Designing a minibinder against a C-type lectin domain-containing protein from Panagrolaimus davidi

Target sequence (possibly a single domain of the protein): MISTTVVYAVPECPTGMLQYPPVPPAKCYAFITTLATFSQALDDCRNASQDLSSIHDAFINMVLEGEGEFSFRETDTFWIGANSLTKNWTWTDGSKVDFSDWKRGANLGVLNQCGVMNTRTGLWDMIACNETRPYICASDLFE

Starting binder, 63 residues: LHFQMPNQDFESEAERQEVIFLARDLIRHFRRRRAMLRPGSPNSRGTSARIAILEKVLAHAEA

Predicted complex (target, then binder):
């Protein structure tokens, strides 16, 4: 199967990344199938001038869940940028915490945890940050 | 499959049109993905469930 890439004058995400929303202002999402600890995943994203993905509405949550299910065949969960490595739950990219989709019963008072999303439900859970999972890197549109 | 429904009482026409645009785009996106999957597979069924939710969102926003 041969894929044709069209280069536009307007900014767009590199081939292989998901652009969302479809029009600017938008972000580019890379779905990384390599299993990594949270800190390894964050370093990998940042080495590519991205960050672990933050999530700010239900539409992006469904997109990431669906693409995660498509991309991450061997695991049920993947890292997102949510973490309680400081005193509060934050996004690694520093964005406002203005949306969440934690599974029922998640205990947000437990610190030193890292956030994952379930590929089948879209609900978030917290796990030990030294576990290994695939992950999603996100950035603003390049260039 | 969990989806937090957007506010059903839109605050503005601009918000309503944005929801319509995003829902239409995502339905198109997931239809493309489903075409790449074996019919009836778990992934295909999950993708169909996402489309169904978005169709309800779209219908409400267009009402």
């Amino acid at each position: 199967m041969i894929s044709t890439t069209v280069v536009y004058a307007v900014p767009e995400c590199p081939t292989g990344m998901l652009q969302y929303p479809p029009v600017p202002p938008a972000k580019c999402y890379a779905f990384i199938t390599t299993l990594a600890t949270f800190s390894q995943a964050l370093d990998d994203c940042r080495n590519a001038s991205q960050d672990l993905s933050s999530i700010h509405d239900a539409f992006i949550n469904m997109v990431l869940e669906g693409e995660g299910e498509f991309s991450f065949r061997e695991t049920d969960t993947f890292w997102i940028g949510a973490n309680s490595l400081t005193k509060n739950w934050t996004w690694t990219d520093g964005s406002k915490v203005d949306f969440s989709d934690w599974k029922r019963g998640a205990n947000l008072g437990v610190l030193n945890q890292c956030g994952v999303m379930n590929t089948r439900t879209g609900l978030w859970d917290m796990i030990a940050c030294n576990e290994t999972r695939p992950y999603i890197c996100a950035s603003d549109l390049f260039e | 499959l969990h989806f937090q429904m957007p506010n059903q009482d839109f605050e503005s026409e601009a918000e309503r049109q944005e929801v319509i645009f995003l829902a239409r785009d995502l339905i198109r996106h997931f239809r493309r993905r489903r075409a790449m999957l074996r019919p009836g597979s778990p992934n295909s069924r999950g993708t169909s469930a996402r489309i169904a939710i978005l169709e309800k969102v779209l219908a409400h926003a267009e009402a």

All structures here, and all verdicts on whether a change strengthens, weakens or preserves binding, are computed rather than measured.

The first design substitutes D to N at position 25, which is predicted to make the binder far less sticky toward the target. D25 sits in the binder's first helix and rests against target P22. With asparagine there, the model no longer places the binder reliably. The amide is nearly the same size as the carboxylate it replaces, and a contact with proline has no obvious need for a charge, so the contacts don't explain the loss. The starting sequence remains the best design so far.

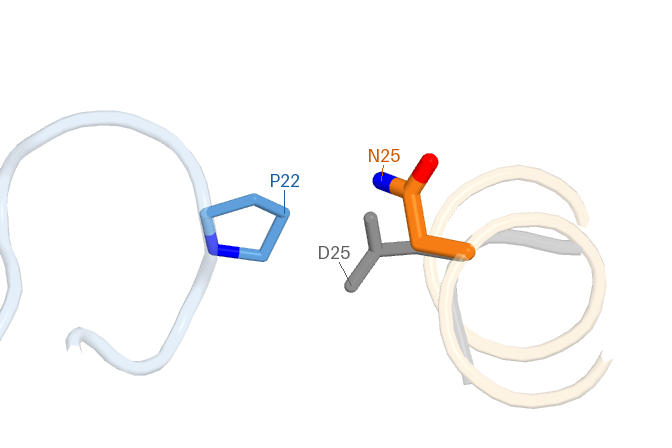
D to N at position 25 near target P22, with the variant laid onto the earlier pose; in the close-ups, the old side chain is gray, the new one orange and target residues blue. In every panel, a dashed line is a polar contact in that particular model; only those that persist from model to model count as bonds in the text.

Next, F to H at position 3 seems to strongly disfavor complex formation in the prediction. F3 lies in the binder's N-terminal loop, with its ring against A58, F59 and M62, a nonpolar patch on a target helix. The histidine variant has no dependable docked position. Histidine keeps a flat ring but is smaller and more polar, so it probably pays more to leave water and gains less from this greasy surface. F3 stays.

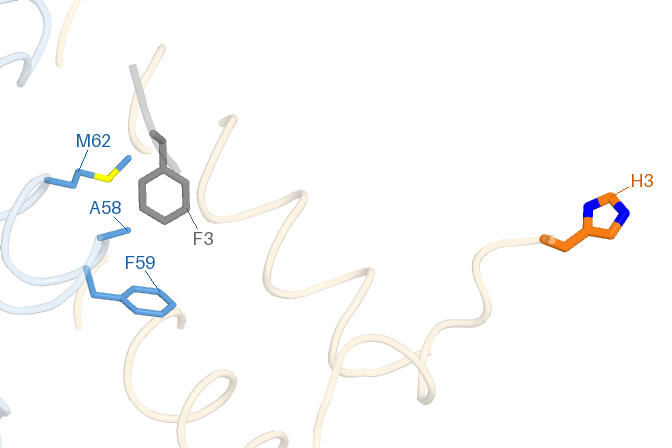
F to H at position 3, laid onto the earlier pose, with target A58, F59 and M62.

Against the starting sequence, the variant with D to S at position 25 loses heavily on predicted affinity. Serine is short and neutral, and might not reach target P22 as aspartate does. But the whole binding arrangement becomes uncertain, leaving no new contacts to check, and the similarly sized asparagine fares badly too, so reach alone is a poor explanation. The substitution is dropped.

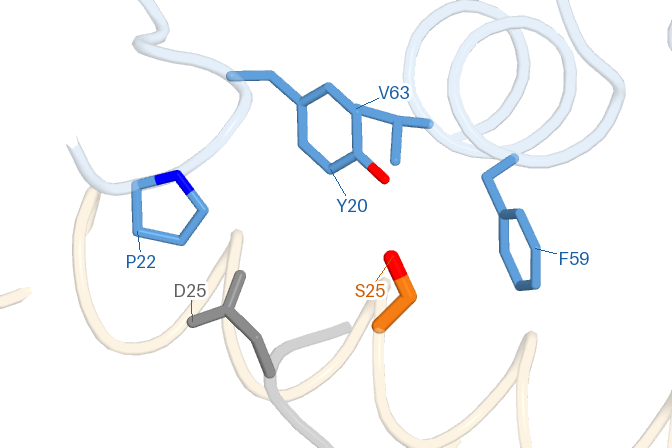
D to S at position 25, with target Y20, P22, F59 and V63.

D to E at position 25 is worth a look, because it preserves the charge, yet it sharply impairs predicted binding. Glutamate adds just one methylene to the side chain beside target P22, and again the model cannot settle on a complex. Keeping a negative charge here is evidently not enough, and the old contact offers no further explanation. D25 is retained.

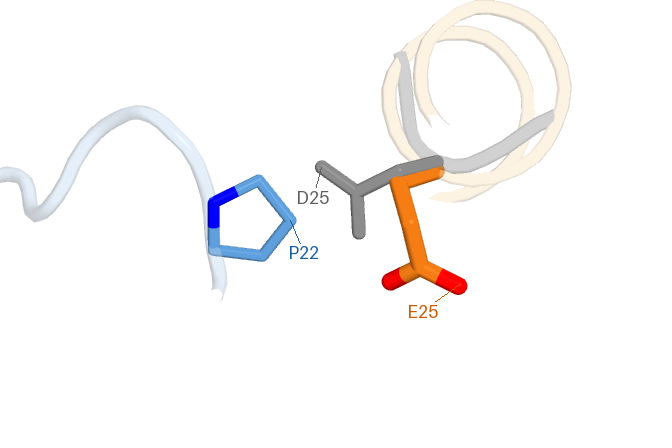
D to E at position 25, laid onto the earlier pose, next to target P22.

For the design combining Q to R at position 4, F to Y at position 21 and L to Y at position 54, predicted affinity declines steeply. In the binder's loop, Q4 touches target F99 and hydrogen bonds to D101 and the backbone of S100. F21, in the first helix, covers target P22 and V23, while L54, in the second, lies against target F59 and M62. The variant yields no trustworthy complex. Arginine could disturb the geometry of those hydrogen bonds, and either tyrosine brings a hydroxyl to a nonpolar contact, with extra bulk at 54. The blame can't be divided among them, and none is kept.

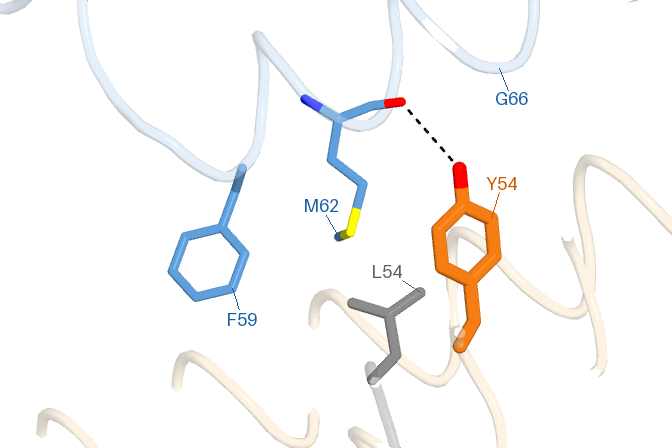
L to Y at position 54, with target F59, M62 and G66.

Making L to Y at position 1, D to L at position 25 and L to M at position 54 together leaves the binder much less sticky in the prediction. L1, at the tip of the binder's loop, only grazes target E65, R120 and T121. D25 meets target P22, and L54 meets target F59 and M62. Leucine beside a proline and methionine in a nonpolar patch both look chemically reasonable, yet no convincing docking emerges. The contacts don't identify a culprit, and the starting sequence stands.

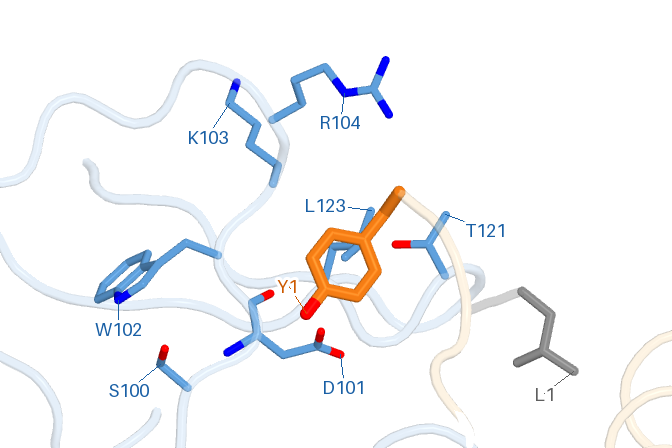
L to Y at position 1, laid onto the earlier pose, with target S100, D101, W102, K103, R104, T121 and L123.

Relative to the starting sequence, N to V at position 43 is predicted to favor complex formation. This residue belongs to the binder's second helix and leans on target E69 both before and after the substitution. Since the partner is unchanged, the contacts alone don't account for the gain. One possibility is that a compact nonpolar group suits the methylenes of the glutamate better than an amide, which is costlier to shield from water. The V43 variant becomes the best design so far.

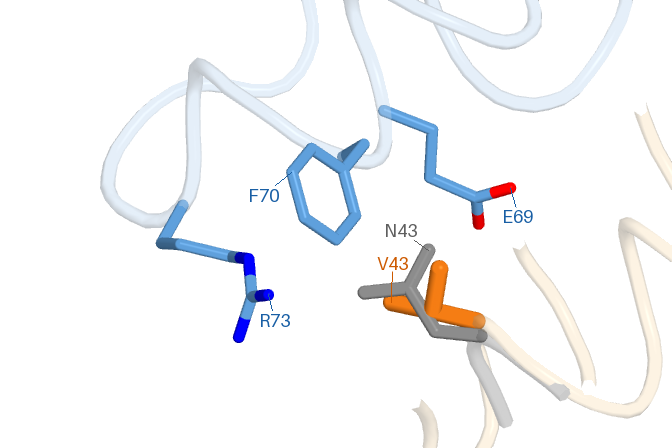
N to V at position 43, with target E69, F70 and R73.

The variant that adds L to Q at position 22, F to K at position 30 and M to K at position 36 loses badly on predicted affinity. All of these are in the binder's first helix, where L22 contacts target F59, F30 contacts target M62 and G66, and M36 just brushes target F70. Afterwards the binder's placement is unreliable. Putting polar or charged groups against so much nonpolar surface is a plausible cause, although no single substitution is isolated. All are discarded.

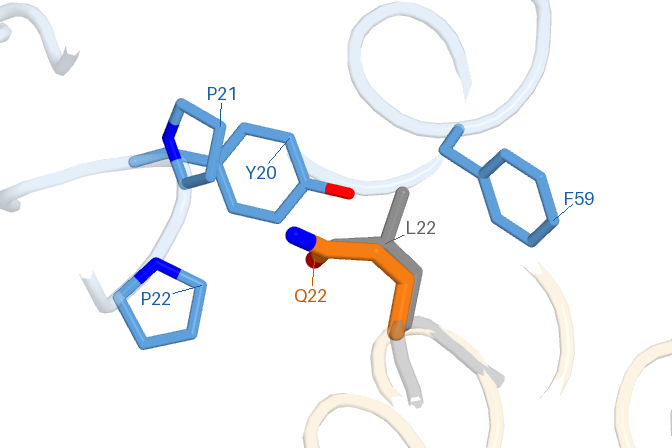
L to Q at position 22, laid onto the earlier pose, with target Y20, P21, P22 and F59.

P to Y at position 6 is worth a look, because it hardly moves predicted binding while rearranging the interface. P6, in the binder's N-terminal loop, touches target F59, whereas the tyrosine finds no lasting partner. Binder H2 loses its backbone hydrogen bond to target T121, and Q4 loses its hold on target F99 and the backbone of S100. Meanwhile binder F30 and V43 pick up target F70. A looser loop may be offset by closer contact along the helices. With no net gain, P6 stays.

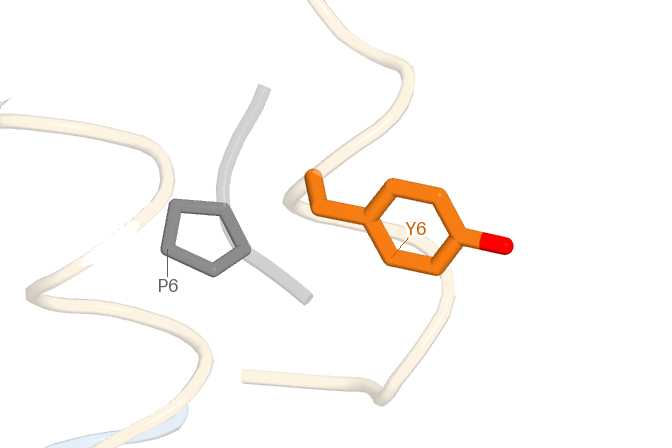
P to Y at position 6, with the old binder laid onto the new pose and no target residue near enough to draw.

With F to L at position 30 alone, predicted affinity drops sharply. From the binder's first helix, F30 reaches target M62 and G66, while leucine keeps no consistent contact with the target. Glycine has no side chain, so it leaves an open stretch of helix surface that a broad ring can cover. Leucine is hydrophobic too, but probably lacks the reach and flat face needed. The best design so far keeps F30.

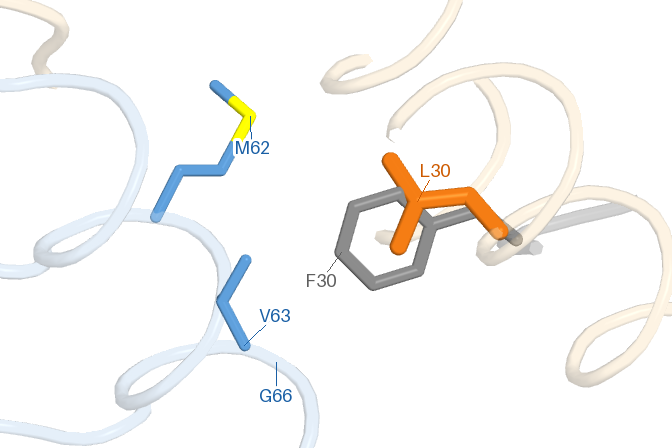
F to L at position 30, with target M62, V63 and G66.

G to R at position 46 is expected to make the binder stickier than the best design so far. The glycine, in the binder's second helix, scarcely reaches target E69. Arginine lies along E69, forms a salt bridge with it and also touches target R120, while binder H29 gains packing against target E67. Being close to R120 brings positive charges together, but the salt bridge and added contact apparently outweigh that. Replacing glycine may also steady the helix. R46 is carried forward alongside V43.

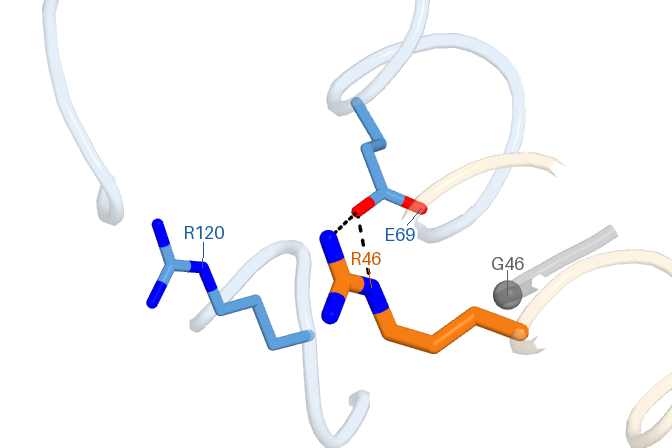
G to R at position 46, with target E69 and R120.

Relative to that design, the combination of D to H at position 25, L to I at position 26 and L to W at position 37 seems, by prediction, to favor complex formation. In the binder's first helix, H25 keeps target P22 and adds Y20, and I26 holds the same target Y20, F59 and V63 as leucine did. In the loop after that helix, L37 only skims target F70, whereas W37 lies against both F70 and R73. Binder L22 gives up target F59, and H29 loses its packing against target E67.

The new rings plausibly supply extra surface, and tryptophan is a good chemical partner for both phenylalanine and arginine. Still, no substitution can claim the gain alone. Position 25 evidently can change in this setting, but whether that is due to histidine or to the accompanying changes is unresolved. All three are carried forward in the new best design so far.

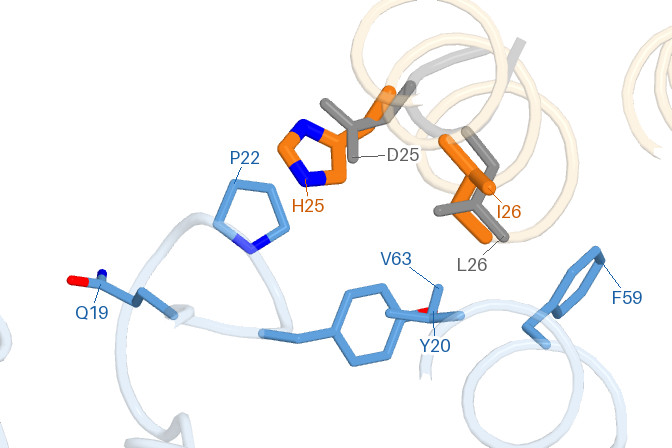
L to I at position 26 and D to H at position 25, with target Q19, Y20, P22, F59 and V63.

Against the best design so far, the variant with H to F at position 29 roughly ties on predicted affinity. H29, in the binder's first helix, hydrogen bonds to target E67. Phenylalanine cannot do that, but it rests against E67 and reaches target L18. This looks like an even trade of a polar interaction for nonpolar contact, and H29 is kept.

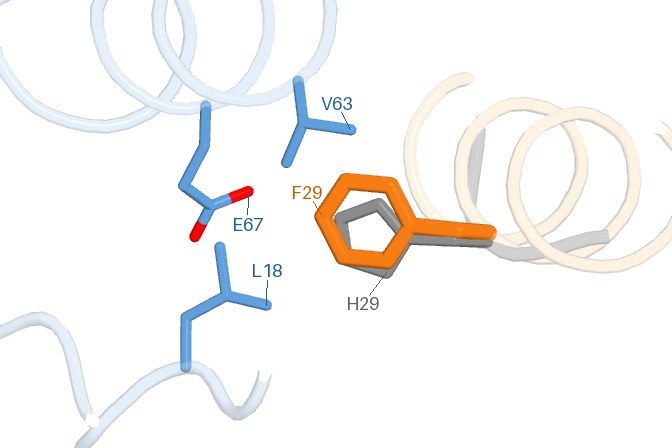
H to F at position 29, with target L18, V63 and E67.

L to V at position 22 is worth a look, because it shortens an interface side chain and leaves predicted binding about where it was. At this stage, L22 in the binder's first helix touches target Y20, and valine touches both Y20 and F59. The extra partner brings no clear benefit, suggesting that either aliphatic side chain serves. L22 remains.

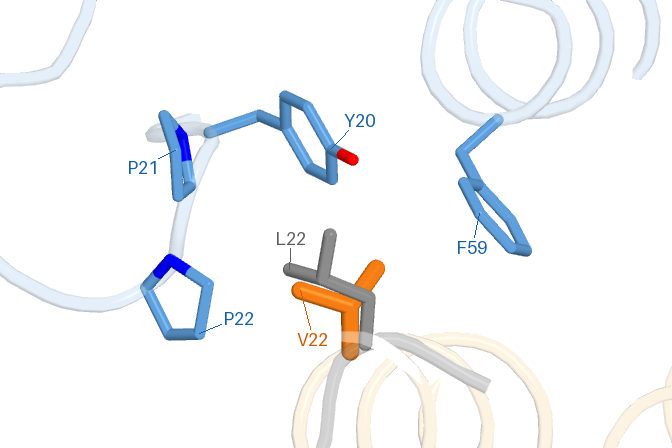
L to V at position 22, with target Y20, P21, P22 and F59.

For the variant with I to P at position 26, predicted affinity declines. I26 fits against target Y20, F59 and V63, and proline keeps Y20 and V63 but loses F59. Binder V19 also loses that ring, while binder L22 and A23 come into contact with it. Proline lacks a backbone NH and tends to bend a helix, so the shift may reflect a distorted first helix as well as a smaller side chain. I26 stays.

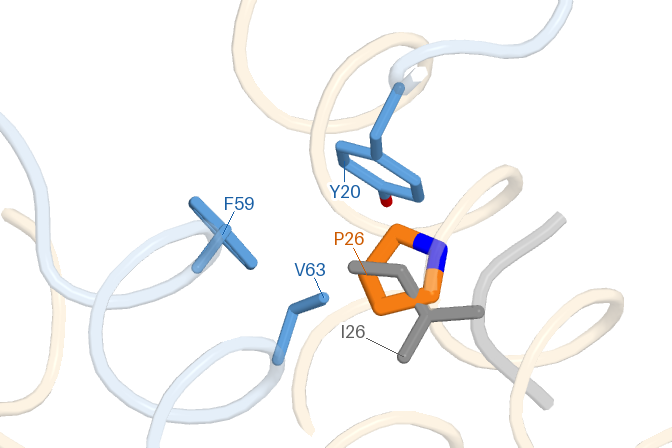
I to P at position 26, with target Y20, F59 and V63.

F to I at position 21 is predicted to leave the binder about as sticky as before. F21, in the binder's first helix, touches target P22, while isoleucine makes no persistent target contact. Elsewhere, binder P6 gains contact with target F59. Either the ring contributes little or that gain compensates for it. The substitution is not adopted.

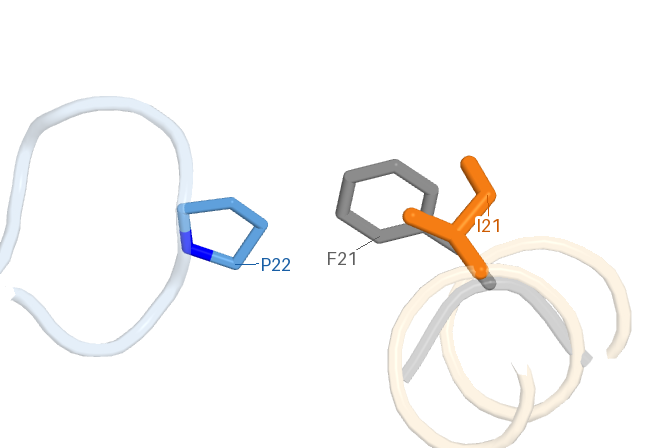
F to I at position 21, beside target P22.

The best design overall carries H25, I26, W37, V43 and R46. It is predicted to bind far better than the starting sequence, and its modelled interface is a confident one.

Final binder: LHFQMPNQDFESEAERQEVIFLARHIIRHFRRRRAMWRPGSPVSRRTSARIAILEKVLAHAEA

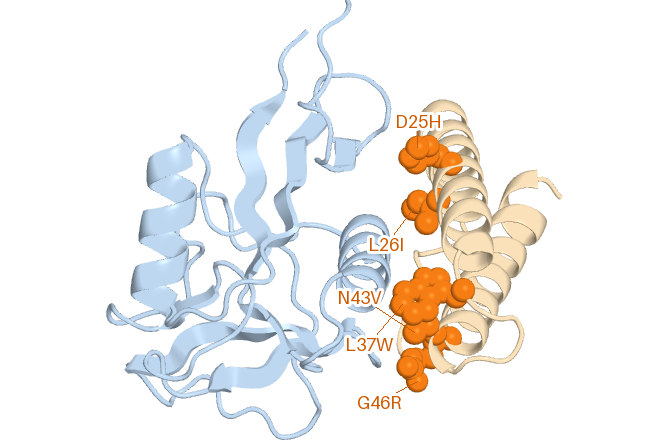
The final complex, with the target pale blue, the binder pale orange and side chains that differ from the start as orange spheres.

The predictions favor a binder that covers the target's nonpolar surface around F59, M62, V63, G66 and F70. Phenylalanine at binder positions 3 and 30 has the clearest support, with aliphatic V19, I26, I53, L54 and V57 filling in. Binder H25 against target Y20 and P22, and W37 against target F70 and R73, are favored as part of a set with I26. Small, nonpolar V43 suits the spot beside target E69 and F70.

Around that surface, the predictions favor arginines facing the target's glutamates: binder R46 with E69, and the original, unvaried R33 with E67 and R50 with E65 and E69. Binder H2 and Q4 add hydrogen bonds around target S100, D101 and T121, though some of these can be traded for other contacts. Binder positions 6, 21, 22 and 29 tolerate the single substitutions tried. The models argue against a smaller or more polar replacement for F3 or F30, proline at 26, several polar substitutions at once on the first helix's nonpolar face, and N, S or E at 25 in the starting sequence.